# Designing a minibinder for a PadR family regulator

The target is a PadR family transcriptional regulator from a Gemmatimonadota bacterium, possibly just one domain of the protein.

Target sequence: MTQITALILRAISAGYQYGFDIMEACQLPSGTVYPALRRLEKAGYLASSWESTAAAQAAARPRRKIYELTTDGTTALHAAERRLAEARRLLRDLPPAPTGEA

The site combines a helical surface, which includes F20, M23, E24, S30, Y34 and R38, with strand residues W50 and K65 and a loop running from R61 to R64. The binder is a helical protein of 89 residues.

Starting design: HLSAAERARLAAALRRRFRRLRRLMKRVRELKRRGASKKEIREAKRRIRKVLQEIDALFSEAMANGLGELVNEIQPDLLKESLAILASP

The predicted pose of the binder on its target:
Amino acid sequence: MTQITALILRAISAGYQYGFDIMEACQLPSGTVYPALRRLEKAGYLASSWESTAAAQAAARPRRKIYELTTDGTTALHAAERRLAEARRLLRDLPPAPTGEA
Amino acid sequence: HLSAAERARLAAALRRRFRRLRRLMKRVRELKRRGASKKEIREAKRRIRKVLQEIDALFSEAMANGLGELVNEIQPDLLKESLAILASP
């Protein structure tokens, strides 16, 4: 799982369910976010649905896609978070670099 | 796929929204420069939010129809700047 895709999954788990909200949360451009959302959906990490017609009409705009994590997506995010925590633990425990050795 | 007419329709709809977004961003900057009321600035920002949601919907449609190149074509930093304006007081 790439760092970009893990960031997108994390944003969705935090409640950012629309493409522009995900872009804002991740600080990523549309050309990165929208293709990644498609890839993650195809891989089974995300499910999408269209807004209801009633909701879009009340807001006087076209329907947007809404994204949610699947069970596989949640599992993949937690695995990525575990790997990050382990990496941080290993780096925290490193001794200072030796002096003058190659 | 897809039909050239559908691509042209989506591209035109996106270009219209990006033009309106540019006008609204100019309006917010002008209102701030003049010291306009908070209510007036909030209303102008609300219109920006609505246009951004319309662009989101059009990008979603483009991706669903295999026209993903449309999410890149129109304005490199306009979307980033609009989000920054909404985040500022």

Binder helix 2 lies across the site, helix 3 meets the target's S30 and Y34, and helix 4 reaches its F20 and E24. All structures and outcomes here are computed predictions, not laboratory measurements. Mutations always refer to the binder, and each round is compared with the current lead, the best design up to that point.

## The F20 patch and the R61 loop

Round 1 makes L79M/L83F in helix 4, where L79 rests on the target's F20 and L83 on its E24. The variant's predicted grip tightens, and it becomes the current lead. M79 adds the target's M23, while F83 spans F20, M23 and E24. Binder K50 also gains a hydrogen bond to the backbone of target A60. Fuller coverage of the hydrophobic patch is the likely benefit, though the two mutations cannot be separated.

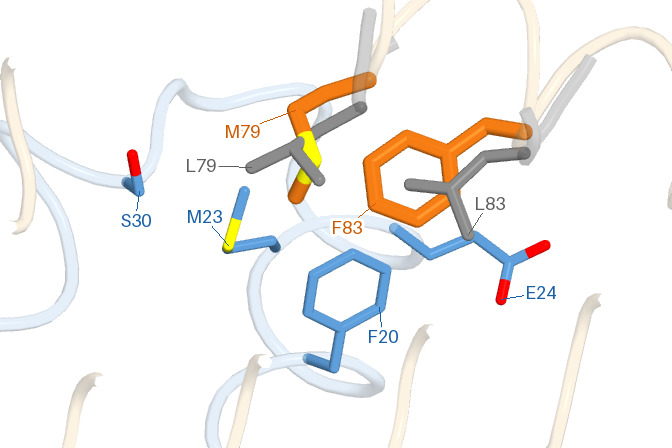
L79M/L83F beside target F20, M23, E24 and S30, with old side chains gray, new ones orange and target residues blue. Dashes in these pictures mark polar contacts in a single prediction; the description keeps to bonds found in a majority of the models.

Round 2 pairs R29S, at a helix 1 position without lasting target contact, with Q53R. Q53 hydrogen-bonds to the target's R61 and lies against R61 and R64. The modelled interaction is about as strong as before, so the lead stays. S29 makes no contact either. R53 gives up R61 and brings a positive charge near R64, and binder K50 loses its hydrogen bond. These bonds may contribute little, unless R29S offsets their loss.

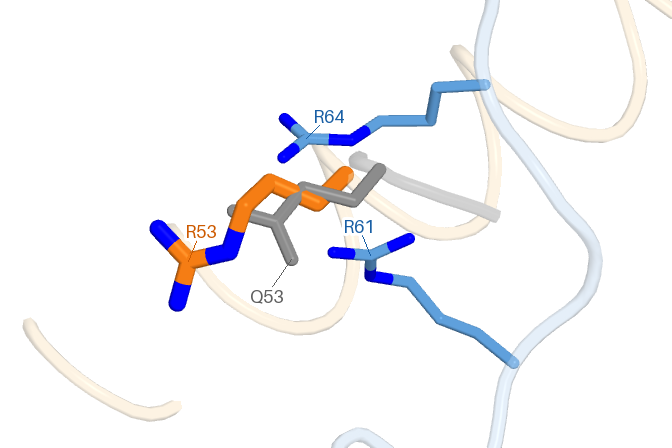
Q53R with target R61 and R64.

Round 3 tries E54D/F83Y. E54 only grazes the target's A60, R61 and P62, while F83 covers F20, M23 and E24. Predicted binding weakens. D54 remains marginal, and Y83 keeps F20 and E24 but loses M23. The added hydroxyl may suit this patch poorly, although aspartate, a weaker helix former than glutamate, could also contribute.

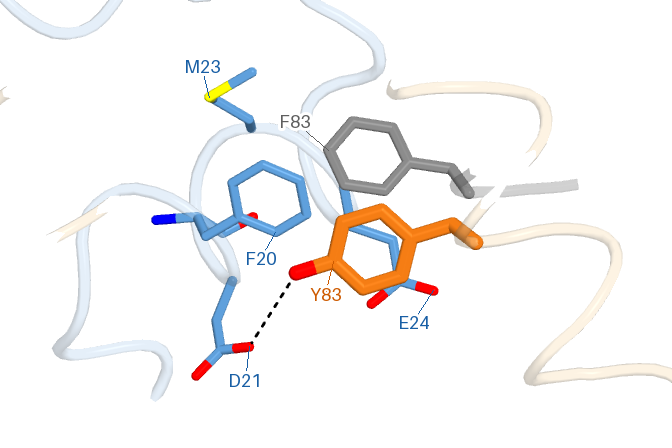
F83Y with target F20, D21, M23 and E24.

Round 4 combines A64F, where alanine just brushes the target's W50, with F83R on the F20 patch. The computed verdict is sharply reduced binding. F64 does reach W50, but R83 retains only the target's E24. Binder M79 loses target M23, and binder V71 trades its backbone hydrogen bond to target S30 for packing. Placing a positive charge by E24 seems a poor exchange for hydrophobic coverage, though F64 may share the cost.

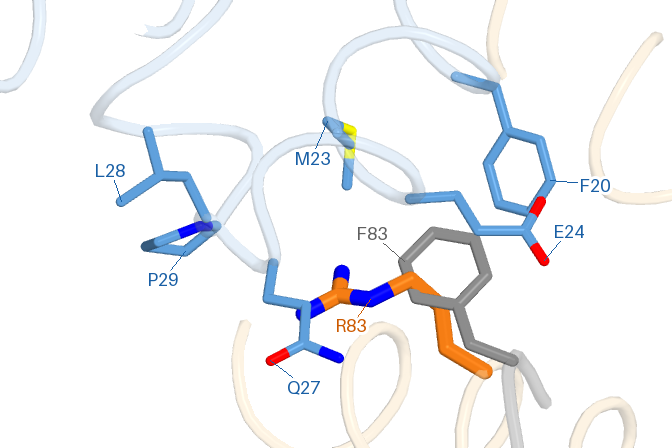
F83R with target F20, M23, E24, Q27, L28 and P29.

## Along Y34 and W50

Round 5 introduces K50N/V71I. K50 touches the target's A60 and hydrogen-bonds to its backbone. V71, in helix 3, sits against the target's Y34 and bonds to S30 through its own backbone. The pair shifts predicted binding unfavorably. N50 has no lasting contact, and I71 packs against S30 and Y34 without the hydrogen bond. Asparagine is probably too short to reach, and isoleucine may nudge the backbone out of position.

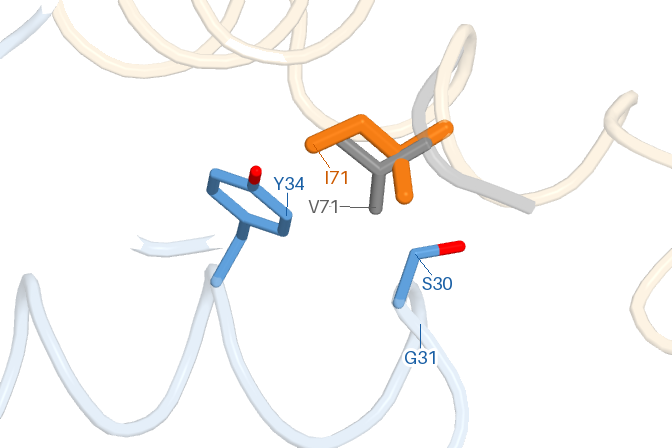
V71I with target S30, G31 and Y34.

Round 6 makes D56Y/S60W in helix 2. D56 hydrogen-bonds to the target's Y34 and the backbone of G19 and F20, and also touches R64. S60 nestles against the target's W50 and K65. The modelled grip loosens drastically, and no reliable binding arrangement emerges. A compact carboxylate is well suited to accepting backbone hydrogen bonds. Tyrosine probably cannot reproduce that geometry, and tryptophan may crowd the space serine occupies.

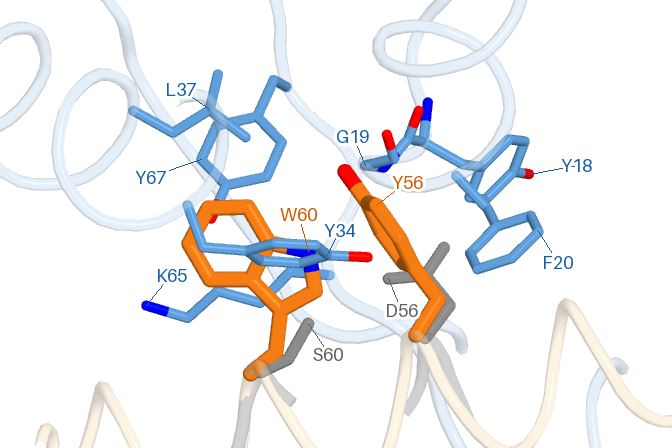
D56Y/S60W overlaid on the lead's pose, with target Y18, G19, F20, Y34, L37, K65 and Y67.

Round 7 tests M63G/F83L. M63 lies across the target's Y34 and R38, and F83 covers the F20 patch. The predicted interaction is much weaker, with the binder's placement uncertain. The starting design accommodates leucine at 83, so suspicion falls more on glycine, which removes the side chain at 63 and tends to destabilize helices.

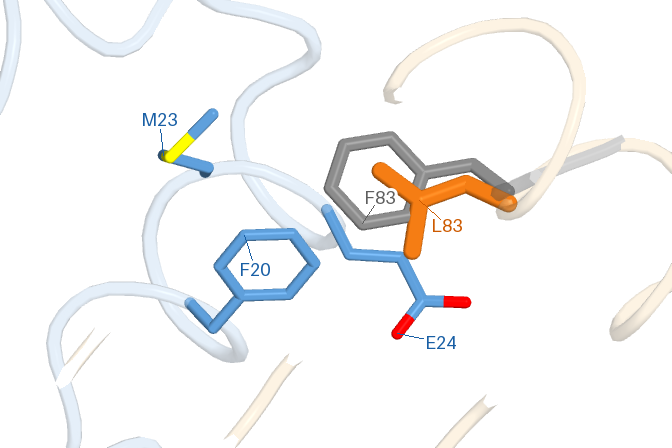
F83L overlaid on the lead's pose, with target F20, M23 and E24.

Round 8 replaces the same methionine in M63L/I74V. Loop residue I74 makes only glancing contact with the target's S30. Computed binding is weakened. L63 keeps the target's Y34 but loses R38, and V74 has no lasting contact. Both replacements have less reach, which may explain the decline.

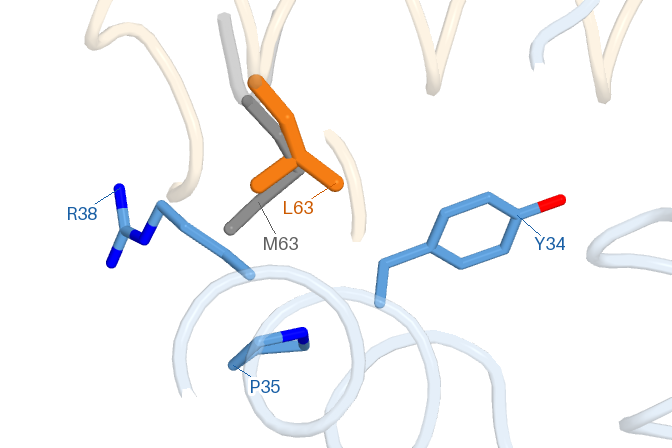
M63L with target Y34, P35 and R38.

## Helix 4 and the interface rim

Round 9 makes E61D/F83Y. E61 skims the target's W50, and F83 contacts F20, M23 and E24. The predicted verdict is greatly reduced binding, without a dependable pose. Tyrosine at 83 does hold a pose in round 3, so the partner mutation appears to matter. Aspartate may disturb helix 2 more at 61 than at 54, but the contacts do not settle this.

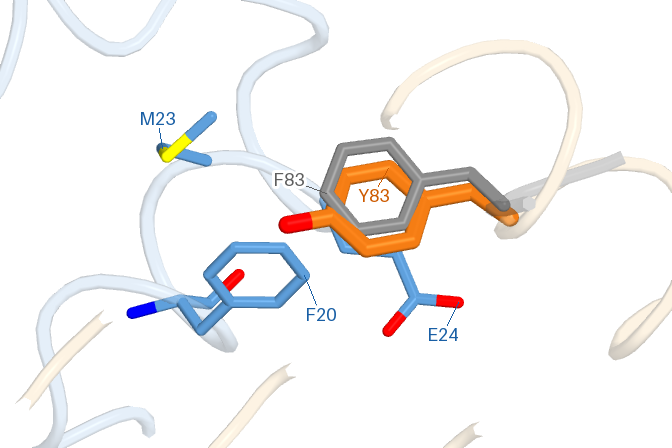
F83Y overlaid on the lead's pose, with target F20, M23 and E24.

Round 10 brings in K50Y/F83D, replacing the lysine bonded to target A60 and the ring on the F20 patch. Modelled binding shifts strongly for the worse, and the binder finds no well-defined position. D83 would strip hydrophobic coverage and set a negative charge near the target's E24. The effect of Y50 cannot be separated from this.

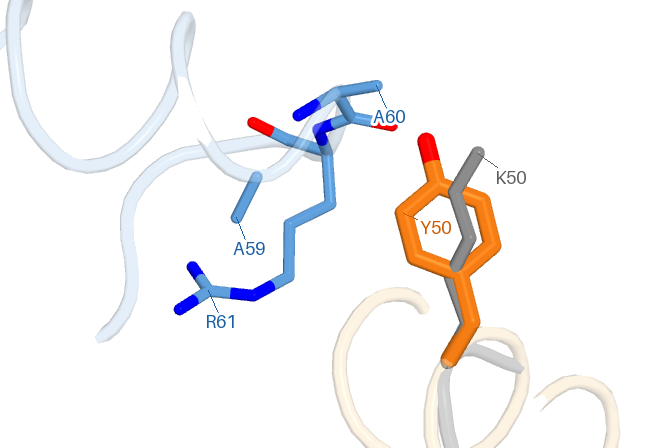
K50Y overlaid on the lead's pose, with target A59, A60 and R61.

Round 11 tries L67A/M79L. L67 is a loop residue without regular target contact, and M79 touches the target's F20 and M23. The predicted grip tightens, and this variant becomes the current lead. A67 stays off the target, while the restored L79 reaches both F20 and M23, so the contacts do not explain the gain. They do show that methionine is not needed to reach M23 in this design.

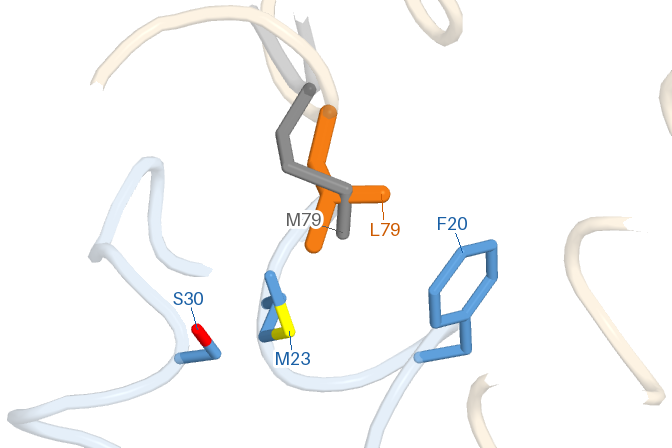
M79L with target F20, M23 and S30.

Round 12 makes L14M/S82T, in helices 1 and 4, where neither residue consistently touches the target. The computed interaction is stronger, and both mutations are carried forward. Neither new side chain contacts the target. Elsewhere, binder V71 gains packing on target S30, and binder A57 loses target R64. A small adjustment within the binder is plausible, but the contacts offer no clear cause.

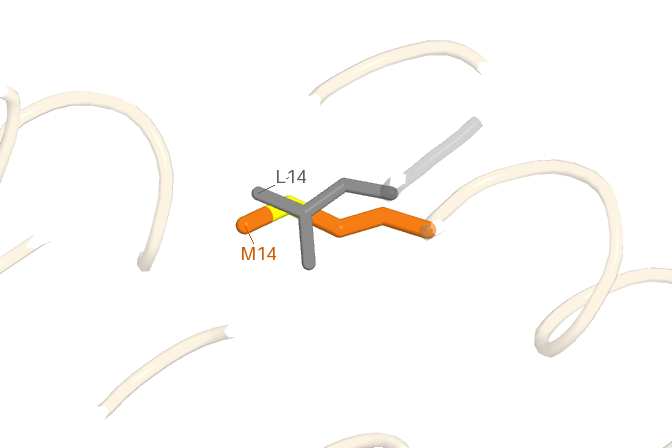
L14M, with no target residue near enough to be drawn.

## The helix 2 face and its neighbors

Round 13 introduces E54Q/F59Y. E54 now rests on the target's R61, and F59 sits among its F20, S30 and Y34. Predicted binding is greatly weakened. Q54 only brushes the loop, and Y59 keeps just Y34. Binder D56 loses its hydrogen bond to Y34, and binder F83 loses F20. The extra hydroxyl may not fit and could displace neighboring contacts, while removing the negative charge by R61 may add to the loss.

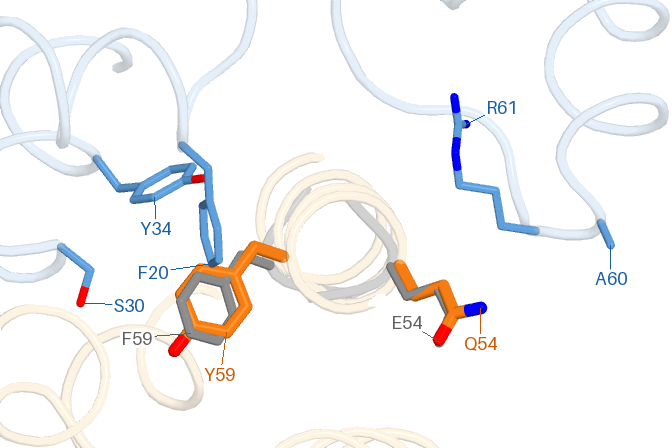
E54Q/F59Y with target F20, S30, Y34, A60 and R61.

Round 14 tests A64F/L79I. A64 now packs against the target's W50, and L79 against F20 and M23. The modelled verdict is reduced binding. Both replacements keep the same partners, so the contacts give no explanation. Phenylalanine may add bulk without benefit, or the beta-branched isoleucine may sit less comfortably in helix 4.

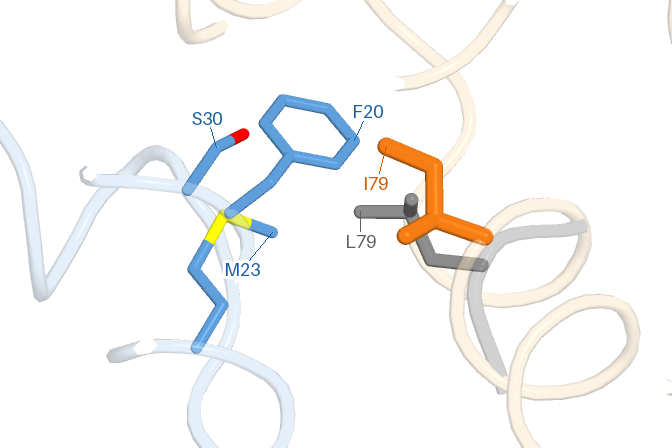
L79I with target F20, M23 and S30.

Round 15 makes F59L/M63A. Both original residues touch the target's Y34, with F59 also meeting F20 and S30, and M63 meeting R38. Predicted binding shifts very unfavorably, leaving no trustworthy pose. Shrinking both probably leaves too little packing around Y34, in keeping with the earlier losses when M63 is shortened.

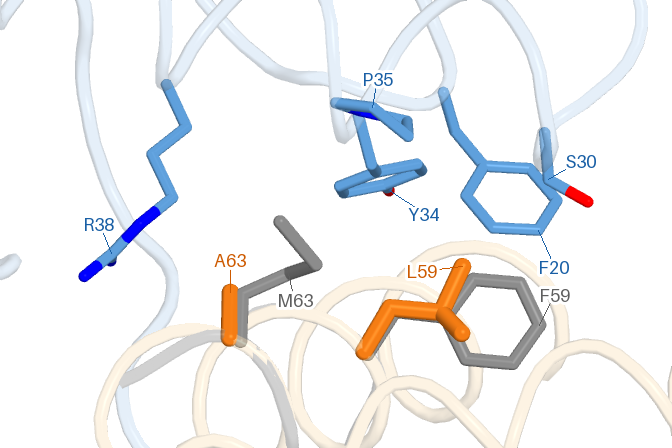
F59L/M63A overlaid on the lead's pose, with target F20, S30, Y34, P35 and R38.

Round 16 combines Q53R/D56Y. Q53 bonds to the target's R61, and D56 to its Y34 and the G19 and F20 backbone. The computed grip loosens severely, and the binder's position is unresolved. Because Q53R is tolerated in round 2, the loss of aspartate's hydrogen bonds is the likelier cause.

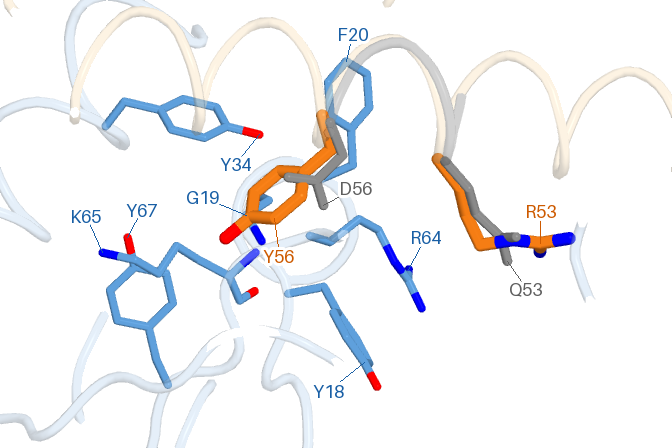
Q53R/D56Y overlaid on the lead's pose, with target Y18, G19, F20, Y34, R64, K65 and Y67.

Round 17 tries D56Y/F59L, changing two residues that both contact the target's F20 and Y34. The predicted interaction is far weaker, again without a credible pose. D56Y has this result with three different partners, which strongly suggests that tyrosine does not suit the position, although it is never tested alone.

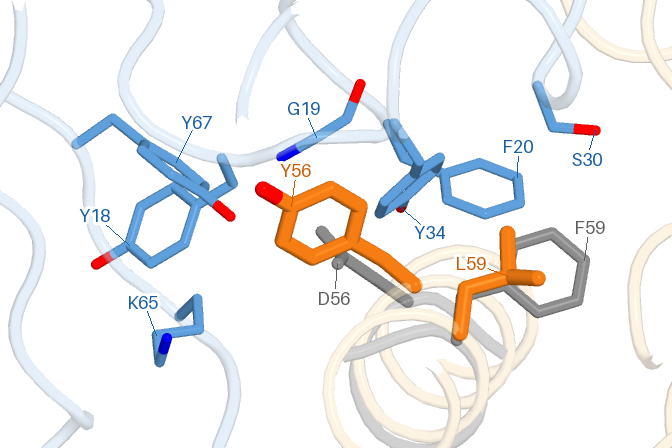
D56Y/F59L overlaid on the lead's pose, with target Y18, G19, F20, S30, Y34, K65 and Y67.

Round 18 makes A57I/V71N. A57 touches the target's P62, while V71 packs against S30 and Y34 and keeps its backbone bond to S30. Modelled binding is heavily weakened, and no placement is convincing. Isoleucine may crowd the target loop, and asparagine puts a polar group where valine meets an aromatic ring. Either could be responsible.

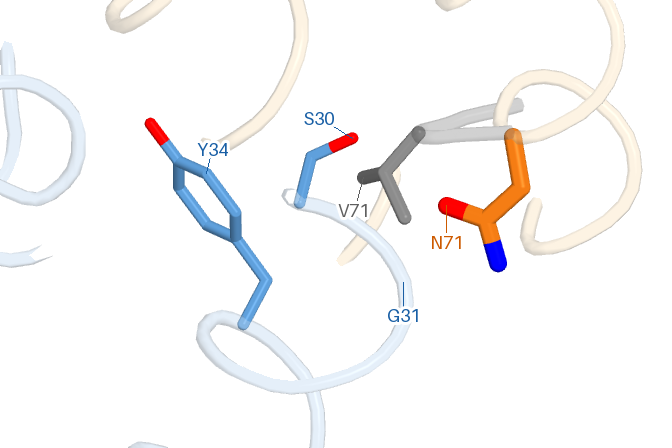
V71N with target S30, G31 and Y34.

Round 19 introduces A57S/F59V, replacing the alanine on target P62 and the ring among target F20, S30 and Y34. The predicted verdict is essentially unchanged binding, so the lead stays. S57 adds a hydrogen bond to the P62 backbone. V59 keeps only Y34, but binder I74 now contacts F20 and S30. Binder D56 and V71 lose their bonds to target Y34 and S30 respectively, and binder M63 loses target R38. The new contacts may offset these losses, so a ring at 59 does not appear indispensable.

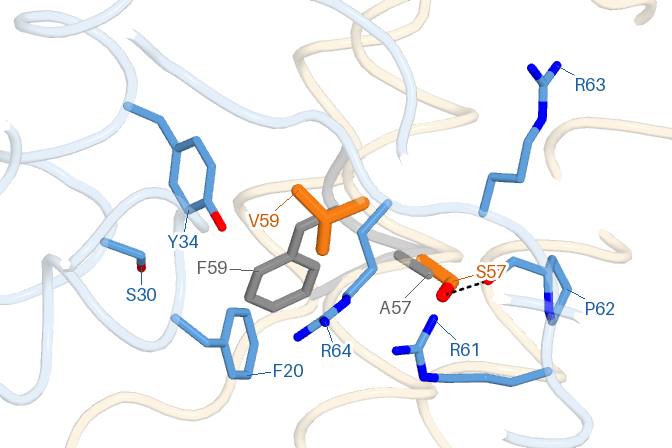
A57S/F59V with target F20, S30, Y34, R61, P62, R63 and R64.

## The complete interface

The best design is the lead from round 12: HLSAAERARLAAAMRRRFRRLRRLMKRVRELKRRGASKKEIREAKRRIRKVLQEIDALFSEAMANGAGELVNEIQPDLLKETFAILASP

It differs from the start by L14M, L67A, S82T and L83F, with position 79 back at leucine. Its predicted binding is far better than the starting design's, and the interface is modelled with confidence. Of these four residues, only F83 consistently touches the target.

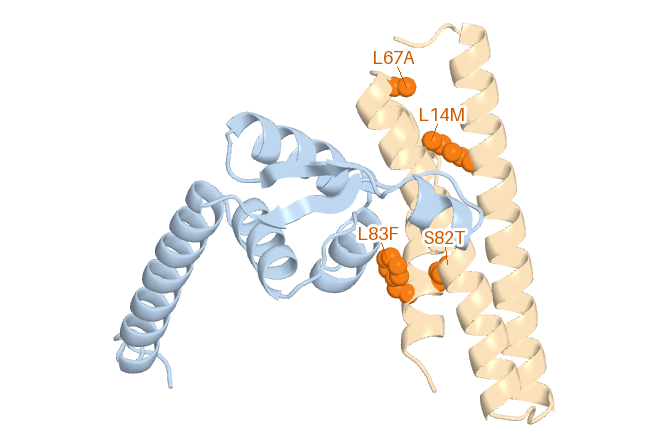
The final complex, with the target pale blue, the binder pale orange and side chains that differ from the start shown as orange spheres.

## What the target asks of a binder

The predictions favor a compact hydrogen-bond acceptor surrounded by hydrophobic packing, although paired mutations make each position's role an inference. Binder D56 supplies the acceptor, engaging the target's G19 and F20 backbone and Y34. Binder L52, I55, F59, L79 and F83 cover the target's F20, with L79 and F83 extending to M23. At 83, phenylalanine is favored, and every variant with tyrosine or a charged residue there fares worse.

Around the target's Y34, the favored set is binder F59, a long, flexible M63 that also reaches target R38, and a small, nonpolar V71 whose backbone bonds to target S30. Valine at 59 is tolerated alongside S57, with the contacts rearranged. Toward the target's W50 and P62, the predictions favor small side chains at binder positions 57, 60 and 64, while position 53 appears more forgiving.

The changes to avoid are bulky residues at 56 or those small positions, shortening M63, and adding polar groups at 59, 71 or 83. Positions away from the target also deserve attention, since predicted binding can improve without any new contact from the mutated residues.